Researcher: The target is a DUF1579 domain-containing protein from a Gemmatimonadota bacterium: MAKSTFRPGPPPKSWTRTYEASGENVKYTDSLVDADGKAEVSEWTGSYDGKDHPFAGSPDYDAQAVKASNPFRATFTLKKAGKVVGTGTRVLSRDGKVMTIRLKLTNAKGQTFNNIRVFEKR

The starting nanobody, numbered sequentially, is: EVQLVESGGGLVQAGGSLRLFCAASGFTVSKFDMAWLRQAPGKRREWVALIDKNGKTYYADSVKDRFTISRDNAKNTVSLQMNSLKPEDTAIYFCARLIFLLASLWGQGTQVTVSS

Folding the sequences together gives this model.
């Protein structure tokens, strides 16, 4: 089970992200129970080639590009209808057991919101 | 078809050395992050040595300065030189192809047993 702190508003009751790698692709599924107990699921599949790949199951973005600069650090960009709506980093601890995601969200008015998600590998 | 095959494991006394080999087919090792992972009885699989696409090497603290990962692009192999072996190094050792520390391919493993 992953632990995370995120988003303007109450933090979720639980958040599990499951990663699978095959060939050159990475797939992950988010299973989230928000503070009100509502379950949400989203999914992404793509390679870490820095190119846009479709994002499914999110109302906030429809594409993500990810590029790894080394085995422990990757950057990403989120888009909606071709417009950048978020940028961030994913950083793994050296033992690979903790992943920290830092996300900057920028709304249409240019206001920036920062979010930190911390996941522990089970 | 893509494949990784490990070899070179065996029984060795504490303080001894072994060299593990990993032969890759169906893909080019230099285009991926490659790693050695190990799994001791009752423990989770953990990486111990990694060589990235640029040739930079990384080691877990428990094996640093004792283990050396290297890559032979001409033979399409990855190897692990293990020196000053300790009983706690006893494990099945796996060669793996990684994407951001996620194993996208690994072999059946080779047993290393270090007796005191």
């Amino acid at each position: 089970m992953a632990k995370s702190t995120f988003r303007p508003g109450p933090p979720p009751k639980s958040w599990t992200r499951t990663y699978e790698a095959s060939g050159e692709n990475v797939k992950y599924t988010d299973s989230l129970v928000d503070a009100d107990g509502k379950a949400e699921v989203s999914e992404w599949t793509g390679s870490y080639d820095g190119k846009d790949h479709p994002f499914a199951g999110s109302p906030d973005y429809d594409a993500q590009a990810v590029k790894a600069s080394n085995p422990f650090r990757a950057t990403f960009t989120l888009k909606k209808a071709g417009k950048v709506v978020g940028t961030g980093t994913r950083v793994l601890s050296r033992d690979g057991k903790v992943m920290t995601i830092r996300l900057k969200l920028t709304n249409a008015k240019g206001q920036t919101f920062n979010n930190i998600r911390v996941f522990e590998k089970r | 078809e893509v494949q990784l095959v490990e070899s070179g494991g065996g029984l060795v006394q504490a303080g001894g050395s072994l060299r593990l080999f990993c032969a890759a087919s169906g893909f080019t090792v230099s285009k991926f992050d490659m790693a050695w992972l190990r799994q001791a009885p009752g423990k989770r699989r953990e990486w111990v040595a990694l060589i990235d696409k640029n040739g930079k090497t990384y080691y877990a603290d428990s094996v640093k300065d004792r283990f050396t990962i290297s890559r032979d692009n001409a033979k399409n192999t990855v190897s692990l030189q293990m020196n000053s072996l300790k009983p706690e190094d006893t494990a099945i050792y796996f060669c793996a192809r990684l994407i951001f520390l996620l194993a996208s391919l690994w072999g059946q493993g080779t047993q290393v047993t270090v007796s005191s």

Modeller: Every structure here, and every verdict on binding, is computed rather than measured.

Researcher: What is your estimate for Asp33Met in CDR1 with Phe100Trp in CDR3: stronger, weaker or unchanged binding?

Modeller: Stronger, by this estimate, so both are carried forward. The larger tryptophan keeps Phe100's contacts with the target's Tyr48, Pro71 to Ala74, Arg90 and Leu92, and adds Tyr19, Ala68 and Met99, probably filling this largely hydrophobic patch better. Met33 touches target Asn70 as well as Pro71, and the binder's Leu101 gains a backbone hydrogen bond to Pro71. Either edit could contribute.

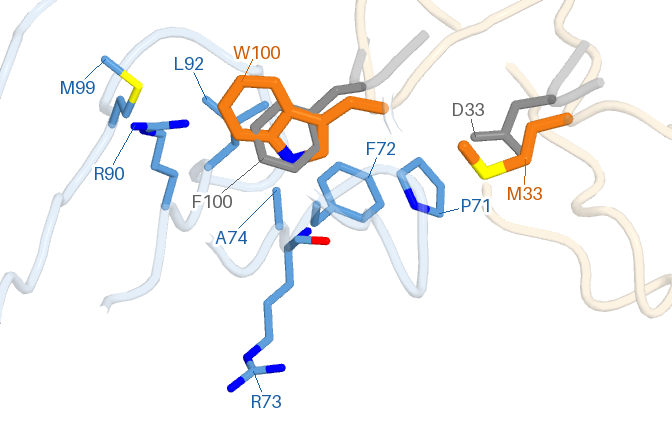
Phe100Trp and Asp33Met near target Pro71, Arg90 and Met99, with old side chains gray, new ones orange and target residues blue. Only one of the repeated predictions is pictured each time, with dashes for its possible hydrogen bonds; the text follows the consensus of the predictions, so the two can differ.

Researcher: Good or bad for binding: Tyr58Asn in CDR2 with Ile99Phe in CDR3?

Modeller: Very bad, the prediction says. In the running best, Tyr58 lies against the target's Pro71 and Phe72, and Ile99 against Glu24 to Val26 and Tyr48. The variant cannot be placed reliably, so lost packing at 58 and crowding at 99 are only guesses.

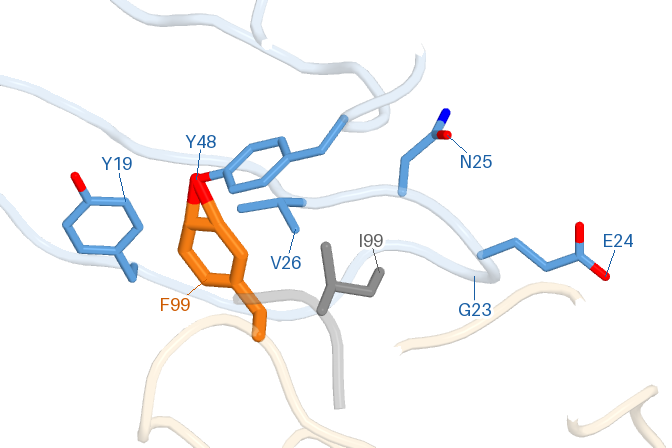
Ile99Phe beside target Glu24, Val26 and Tyr48.

Researcher: Would you expect Leu50Val in CDR2 and Ser104Gln in CDR3 to help the binder engage?

Modeller: No, they should hinder it severely. Leu50 rests on the target's Pro71 and Phe72, and Ser104 on Ala21 and Ser22. Glutamine may be too long there, but the variant's position is too uncertain to tell.

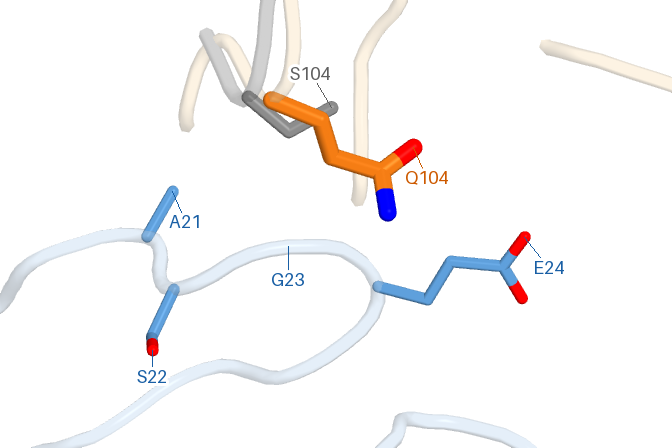
Ser104Gln beside target Ala21 to Glu24.

Researcher: Characterise the effect of Trp100Phe with Ser104Thr.

Modeller: Unfavourable: predicted binding suffers, and both are dropped. Phenylalanine gives up the target's Tyr19, Ala68 and Met99, threonine loses Ser22, and the binder's Leu101 loses its backbone hydrogen bond. That suggests the larger ring matters, though threonine may share the blame.

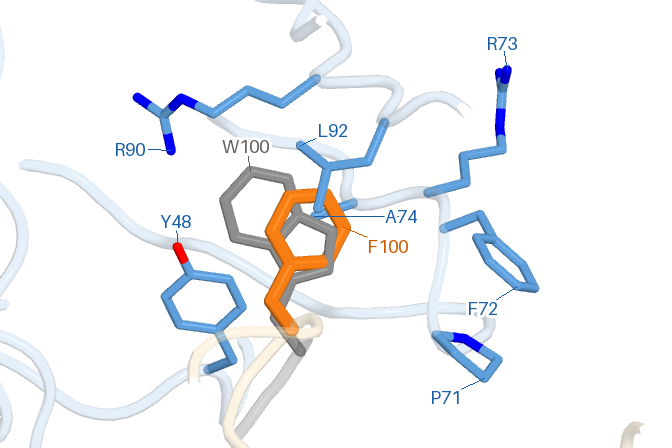
Trp100Phe among target Tyr48, Pro71, Arg90 and Leu92.

Researcher: Does Leu50Ile push affinity up or down?

Modeller: Up, in the model, and it joins the running best. Leucine touches the target's Pro71 and Phe72, isoleucine only Pro71, so the contacts don't explain the gain. Branching nearer the backbone may suit the binder's own strand.

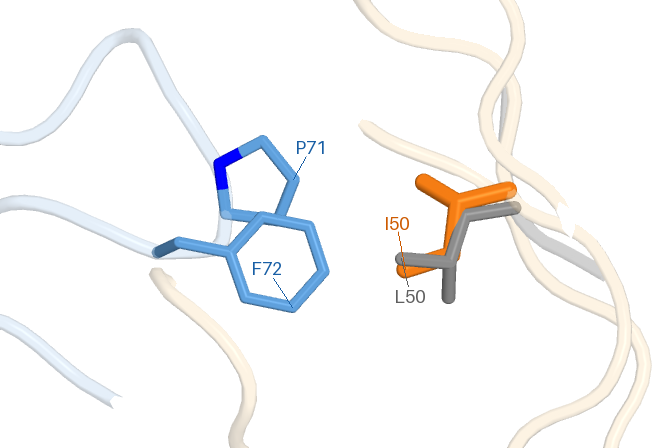
Leu50Ile beside target Pro71 and Phe72.

Researcher: Do you estimate that Met33Asp with Trp100Glu strengthens, weakens or preserves binding?

Modeller: Weakens it greatly, by this estimate. Glu100 forms a salt bridge with the target's Arg90 but keeps only Tyr48, Pro71 and Leu92 as packing partners, while Asp33 loses Asn70. A charge pair seems a poor trade for broad hydrophobic cover, particularly as burying a carboxylate means stripping away its water.

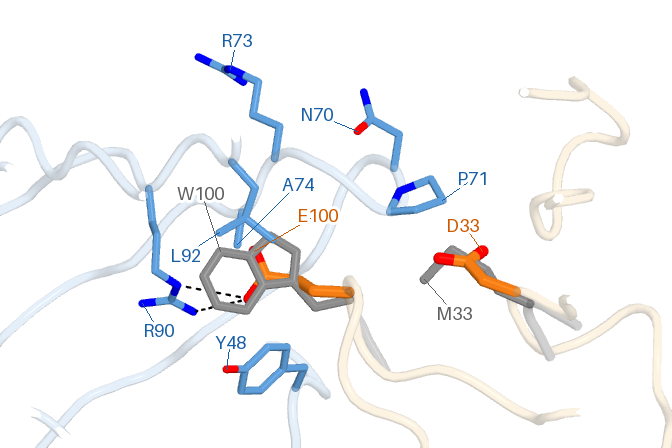
Trp100Glu and Met33Asp near target Asn70, Pro71 and Arg90.

Researcher: Are Tyr59Lys in CDR2 and Leu101Val in CDR3 good or bad for binding?

Modeller: Predicted to be very bad. Position 59 keeps its backbone hydrogen bond to the target's Arg94. Val101, however, touches only Leu92, losing leucine's packing with Pro71 and Phe72 and its backbone hydrogen bond. The binder's Trp100 also loses Phe72 and Leu92. Valine looks too short, though lysine's part is unknown.

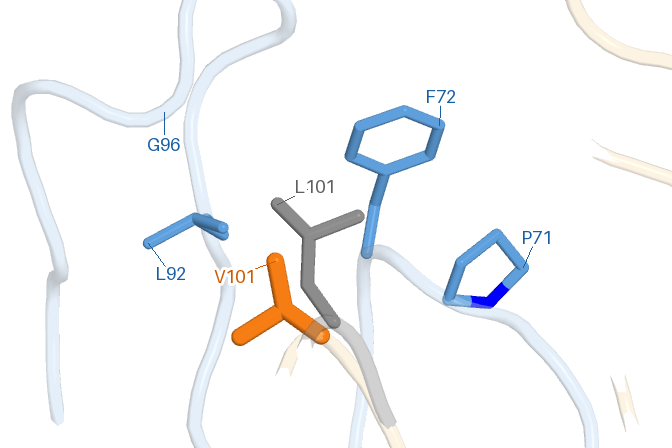
Leu101Val beside target Pro71, Phe72 and Leu92.

Researcher: Should Ile50Phe with Trp100Phe help engagement?

Modeller: No, I expect them to hinder it badly. They put a bulky ring where Ile50 meets the target's Pro71 and shrink the binder's broadest contact. No dependable arrangement emerges, so their effects can't be separated.

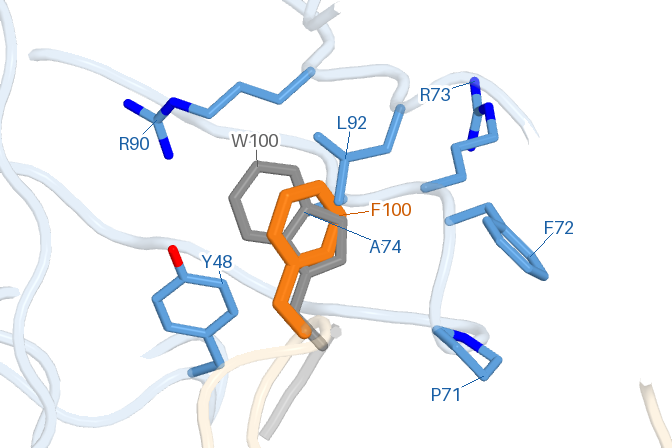
Trp100Phe with target Tyr48, Phe72, Arg90 and Leu92.

Researcher: How would you characterise Ile50Val with Leu101Ala?

Modeller: Unfavourable: modelled binding declines. Val50 still meets the target's Pro71, but Ala101 only grazes Pro71 and Leu92, losing Phe72 and the backbone hydrogen bond. The binder's Trp100 loses Phe72 and Met99. Leucine may both fill space and brace its neighbour.

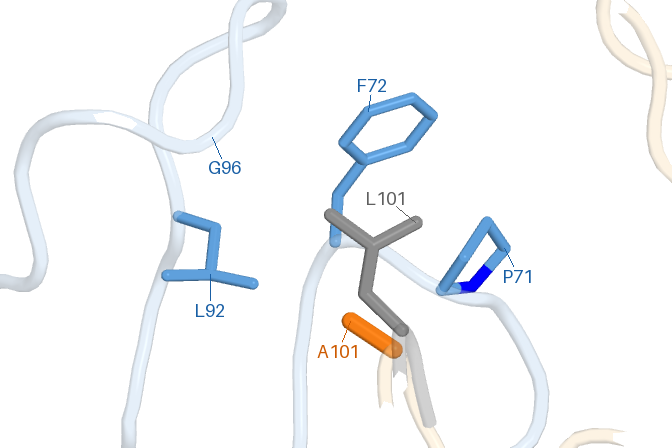
Leu101Ala near target Pro71, Phe72 and Leu92.

Researcher: In your opinion, do Met33Gln and Tyr58Asp move affinity up or down?

Modeller: Sharply down, as computed. Both put more polar groups where the binder covers the target's Asn70 to Phe72. Proline and phenylalanine rings offer such groups little, which may be the reason, but there is no trustworthy structure to check.

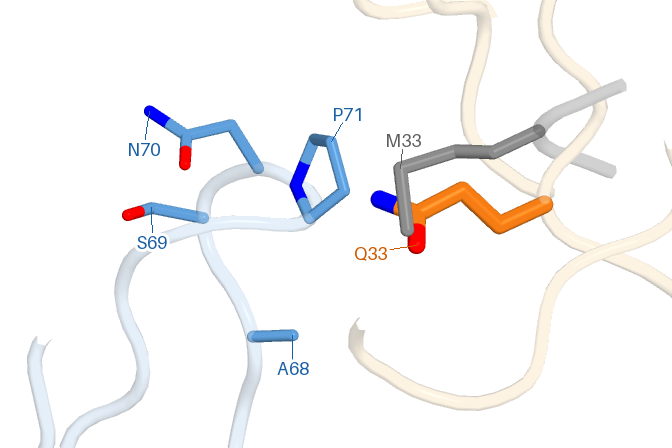
Met33Gln beside target Ala68 to Pro71.

Researcher: What is your estimate for Ser104Glu alone?

Modeller: It weakens binding greatly, by this estimate. In the running best, serine touches the target's Ala21 and Ser22 and hydrogen-bonds to the backbone of Gly23. Glutamate keeps Ala21, loses Ser22 and bonds to the backbone of Glu24 instead. I infer that this spot favours a small side chain, which also fits the glutamine and threonine rounds. A negative charge near Glu24 may add to the cost.

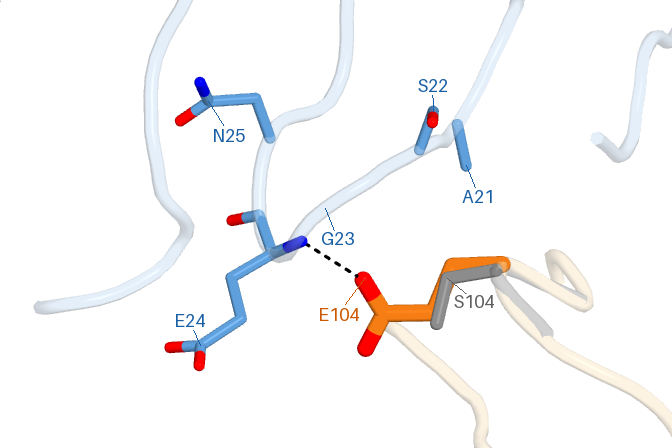
Ser104Glu beside target Ala21 to Asn25.

Researcher: Good or bad: Tyr58Leu?

Modeller: Bad, according to the prediction. Both side chains touch the target's Pro71 and Phe72, so the contacts alone give no reason. A flat aromatic face may fit those rings better, consistent with the earlier asparagine and aspartate variants.

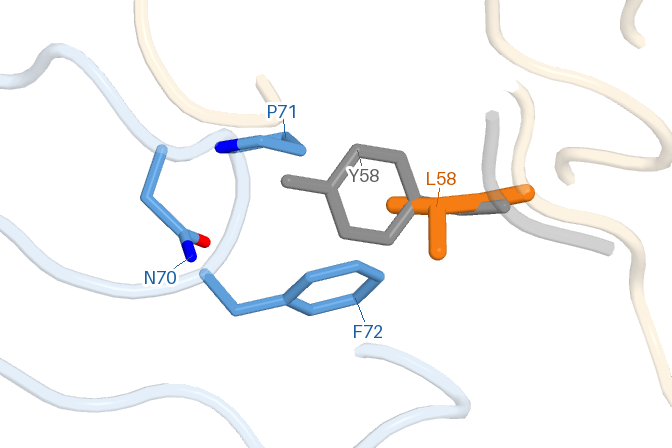
Tyr58Leu beside target Asn70, Pro71 and Phe72.

Researcher: Would you expect Trp100Arg with Ala103Met, both in CDR3, to help?

Modeller: No, engagement should suffer heavily. Arginine brings positive charge to a largely hydrophobic patch that includes the target's Arg90, and methionine adds bulk where Ala103 just brushes target Ala21. Either could be responsible, as the model finds no convincing placement.

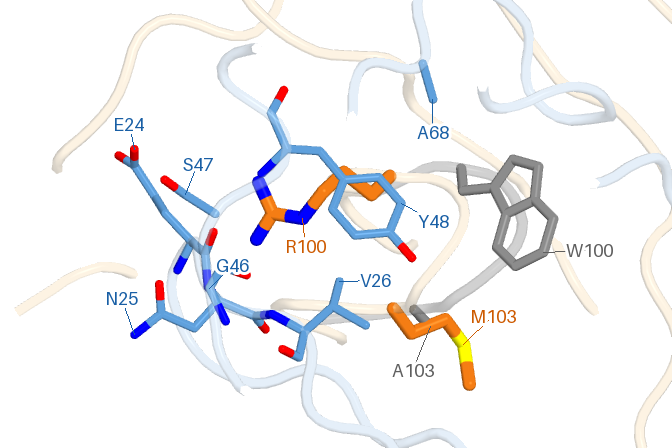
Trp100Arg and Ala103Met, laid onto the earlier design's pose, with target Glu24, Val26, Tyr48 and Ala68.

Researcher: Characterise Phe32Glu in CDR1 with Arg97Lys in CDR3.

Modeller: Favourable: predicted binding improves, and both enter the running best. Lys97 keeps arginine's hydrogen bond to the backbone of the target's Gly23 and adds a salt bridge with Glu24. The binder's Ser104 gains a backbone-to-backbone hydrogen bond with Gly23. Glu32 replaces packing against Glu24 with a nearby like charge, normally a penalty. Lysine is the more plausible contributor, but neither edit is tested alone.

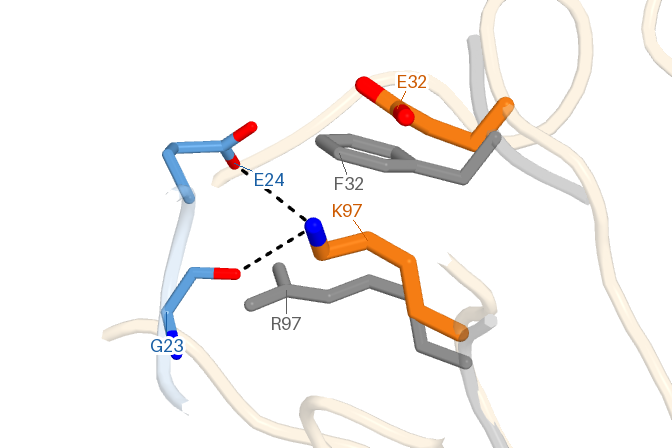
Arg97Lys and Phe32Glu beside target Gly23 and Glu24.

Researcher: Do Lys97Arg and Trp100Phe push affinity up or down?

Modeller: Far down, in the model. Arginine loses the salt bridge to the target's Glu24, and phenylalanine touches Pro71 but again gives up Tyr19, Ala68 and Met99. The binder's Leu101 and Ser104 both lose their backbone-to-backbone hydrogen bonds, suggesting that the whole loop sits less snugly.

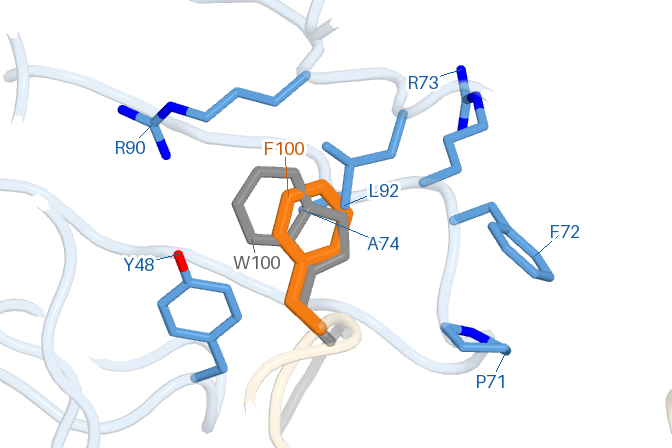
Trp100Phe among target Tyr48, Pro71, Ala74 and Arg90.

Researcher: Your estimate for Ile99Pro with Leu102Met, both in CDR3?

Modeller: They weaken binding greatly, by this estimate. Pro99 keeps the target's Val26 and Tyr48 but loses Glu24. Met102 keeps Tyr19 but loses leucine's contacts with Ala21 and Val26. Proline's restricted backbone may distort the loop, and slender methionine may cover these strands less well.

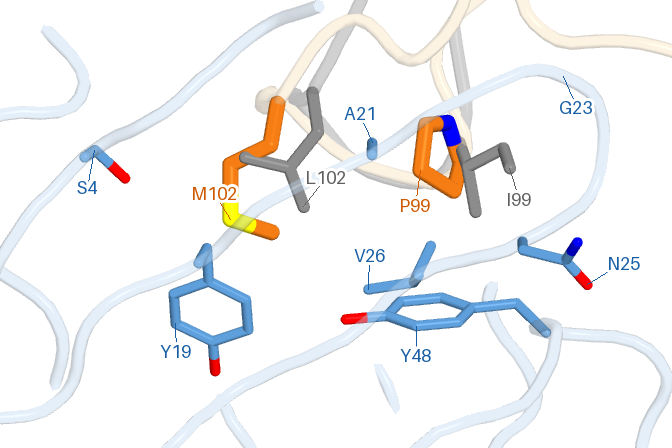
Ile99Pro and Leu102Met near target Tyr19, Ala21, Val26 and Tyr48.

Researcher: Good or bad for binding: Tyr58Glu with Leu101Ile?

Modeller: Very bad, as predicted here. Glu58 gains a salt bridge with the target's Arg94 and keeps Phe72, but loses Pro71. Ile101 retains all of leucine's partners, although the binder's Trp100 loses Phe72 and Ser104 loses a hydrogen bond to Gly23. Removing the aromatic ring is a likely cause, but isoleucine's shape could also disturb the loop.

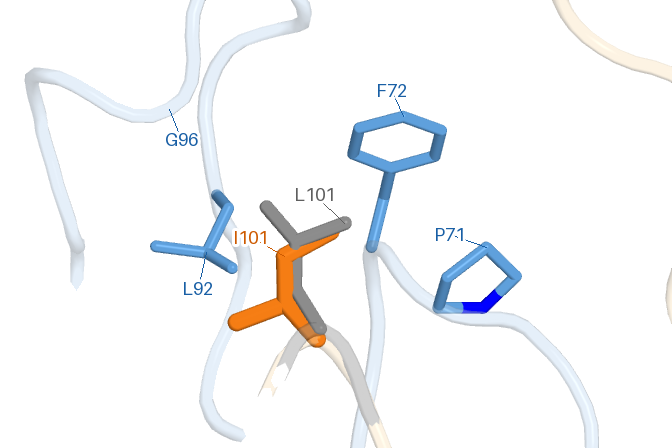
Leu101Ile beside target Pro71, Phe72 and Leu92.

Researcher: Which design comes out best overall?

Modeller: The one carrying Phe32Glu, Asp33Met, Leu50Ile, Arg97Lys and Phe100Trp. It is predicted to bind far better than the start, with a confidently modelled interface: EVQLVESGGGLVQAGGSLRLFCAASGFTVSKEMMAWLRQAPGKRREWVAIIDKNGKTYYADSVKDRFTISRDNAKNTVSLQMNSLKPEDTAIYFCAKLIWLLASLWGQGTQVTVSS

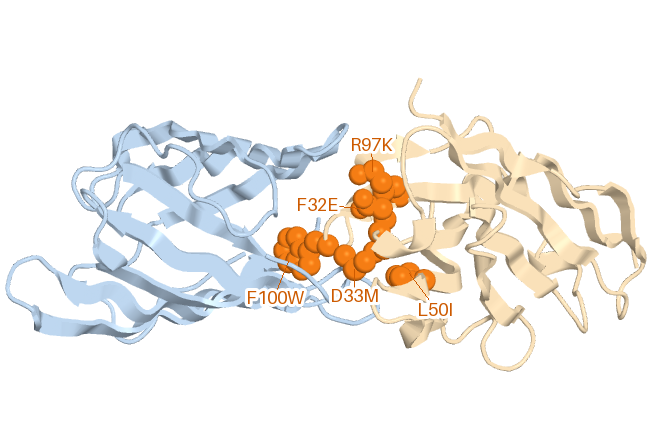
The whole final complex, with the target pale blue, the binder pale orange and side chains that differ from the start as orange spheres.

Researcher: So what does this target want from a binder?

Modeller: The predictions favour a hydrophobic CDR3 with polar contacts at its edge. Binder position 100 does best with tryptophan, spanning the patch formed by target Tyr19, Tyr48, Ala68, Ala74, Leu92 and Met99. Around it, Ile99, Leu101 and Leu102 supply branched aliphatic packing, and Leu101's backbone bonds to target Pro71.

The target's Pro71 and Phe72 form a second focus, covered by the binder's Met33, Ile50, aromatic Tyr58 and framework Trp47, which is never varied. At the target's Gly23 and Glu24, the predictions favour a small serine at 104 and probably lysine at 97. The value of Glu32 remains uncertain.

They argue against shrinking or charging position 100, shortening 101, enlarging 104 and removing the ring at 58, though much of that evidence comes from paired edits. Both variants that trade aromatic packing for a salt bridge to a target arginine are predicted to bind far worse.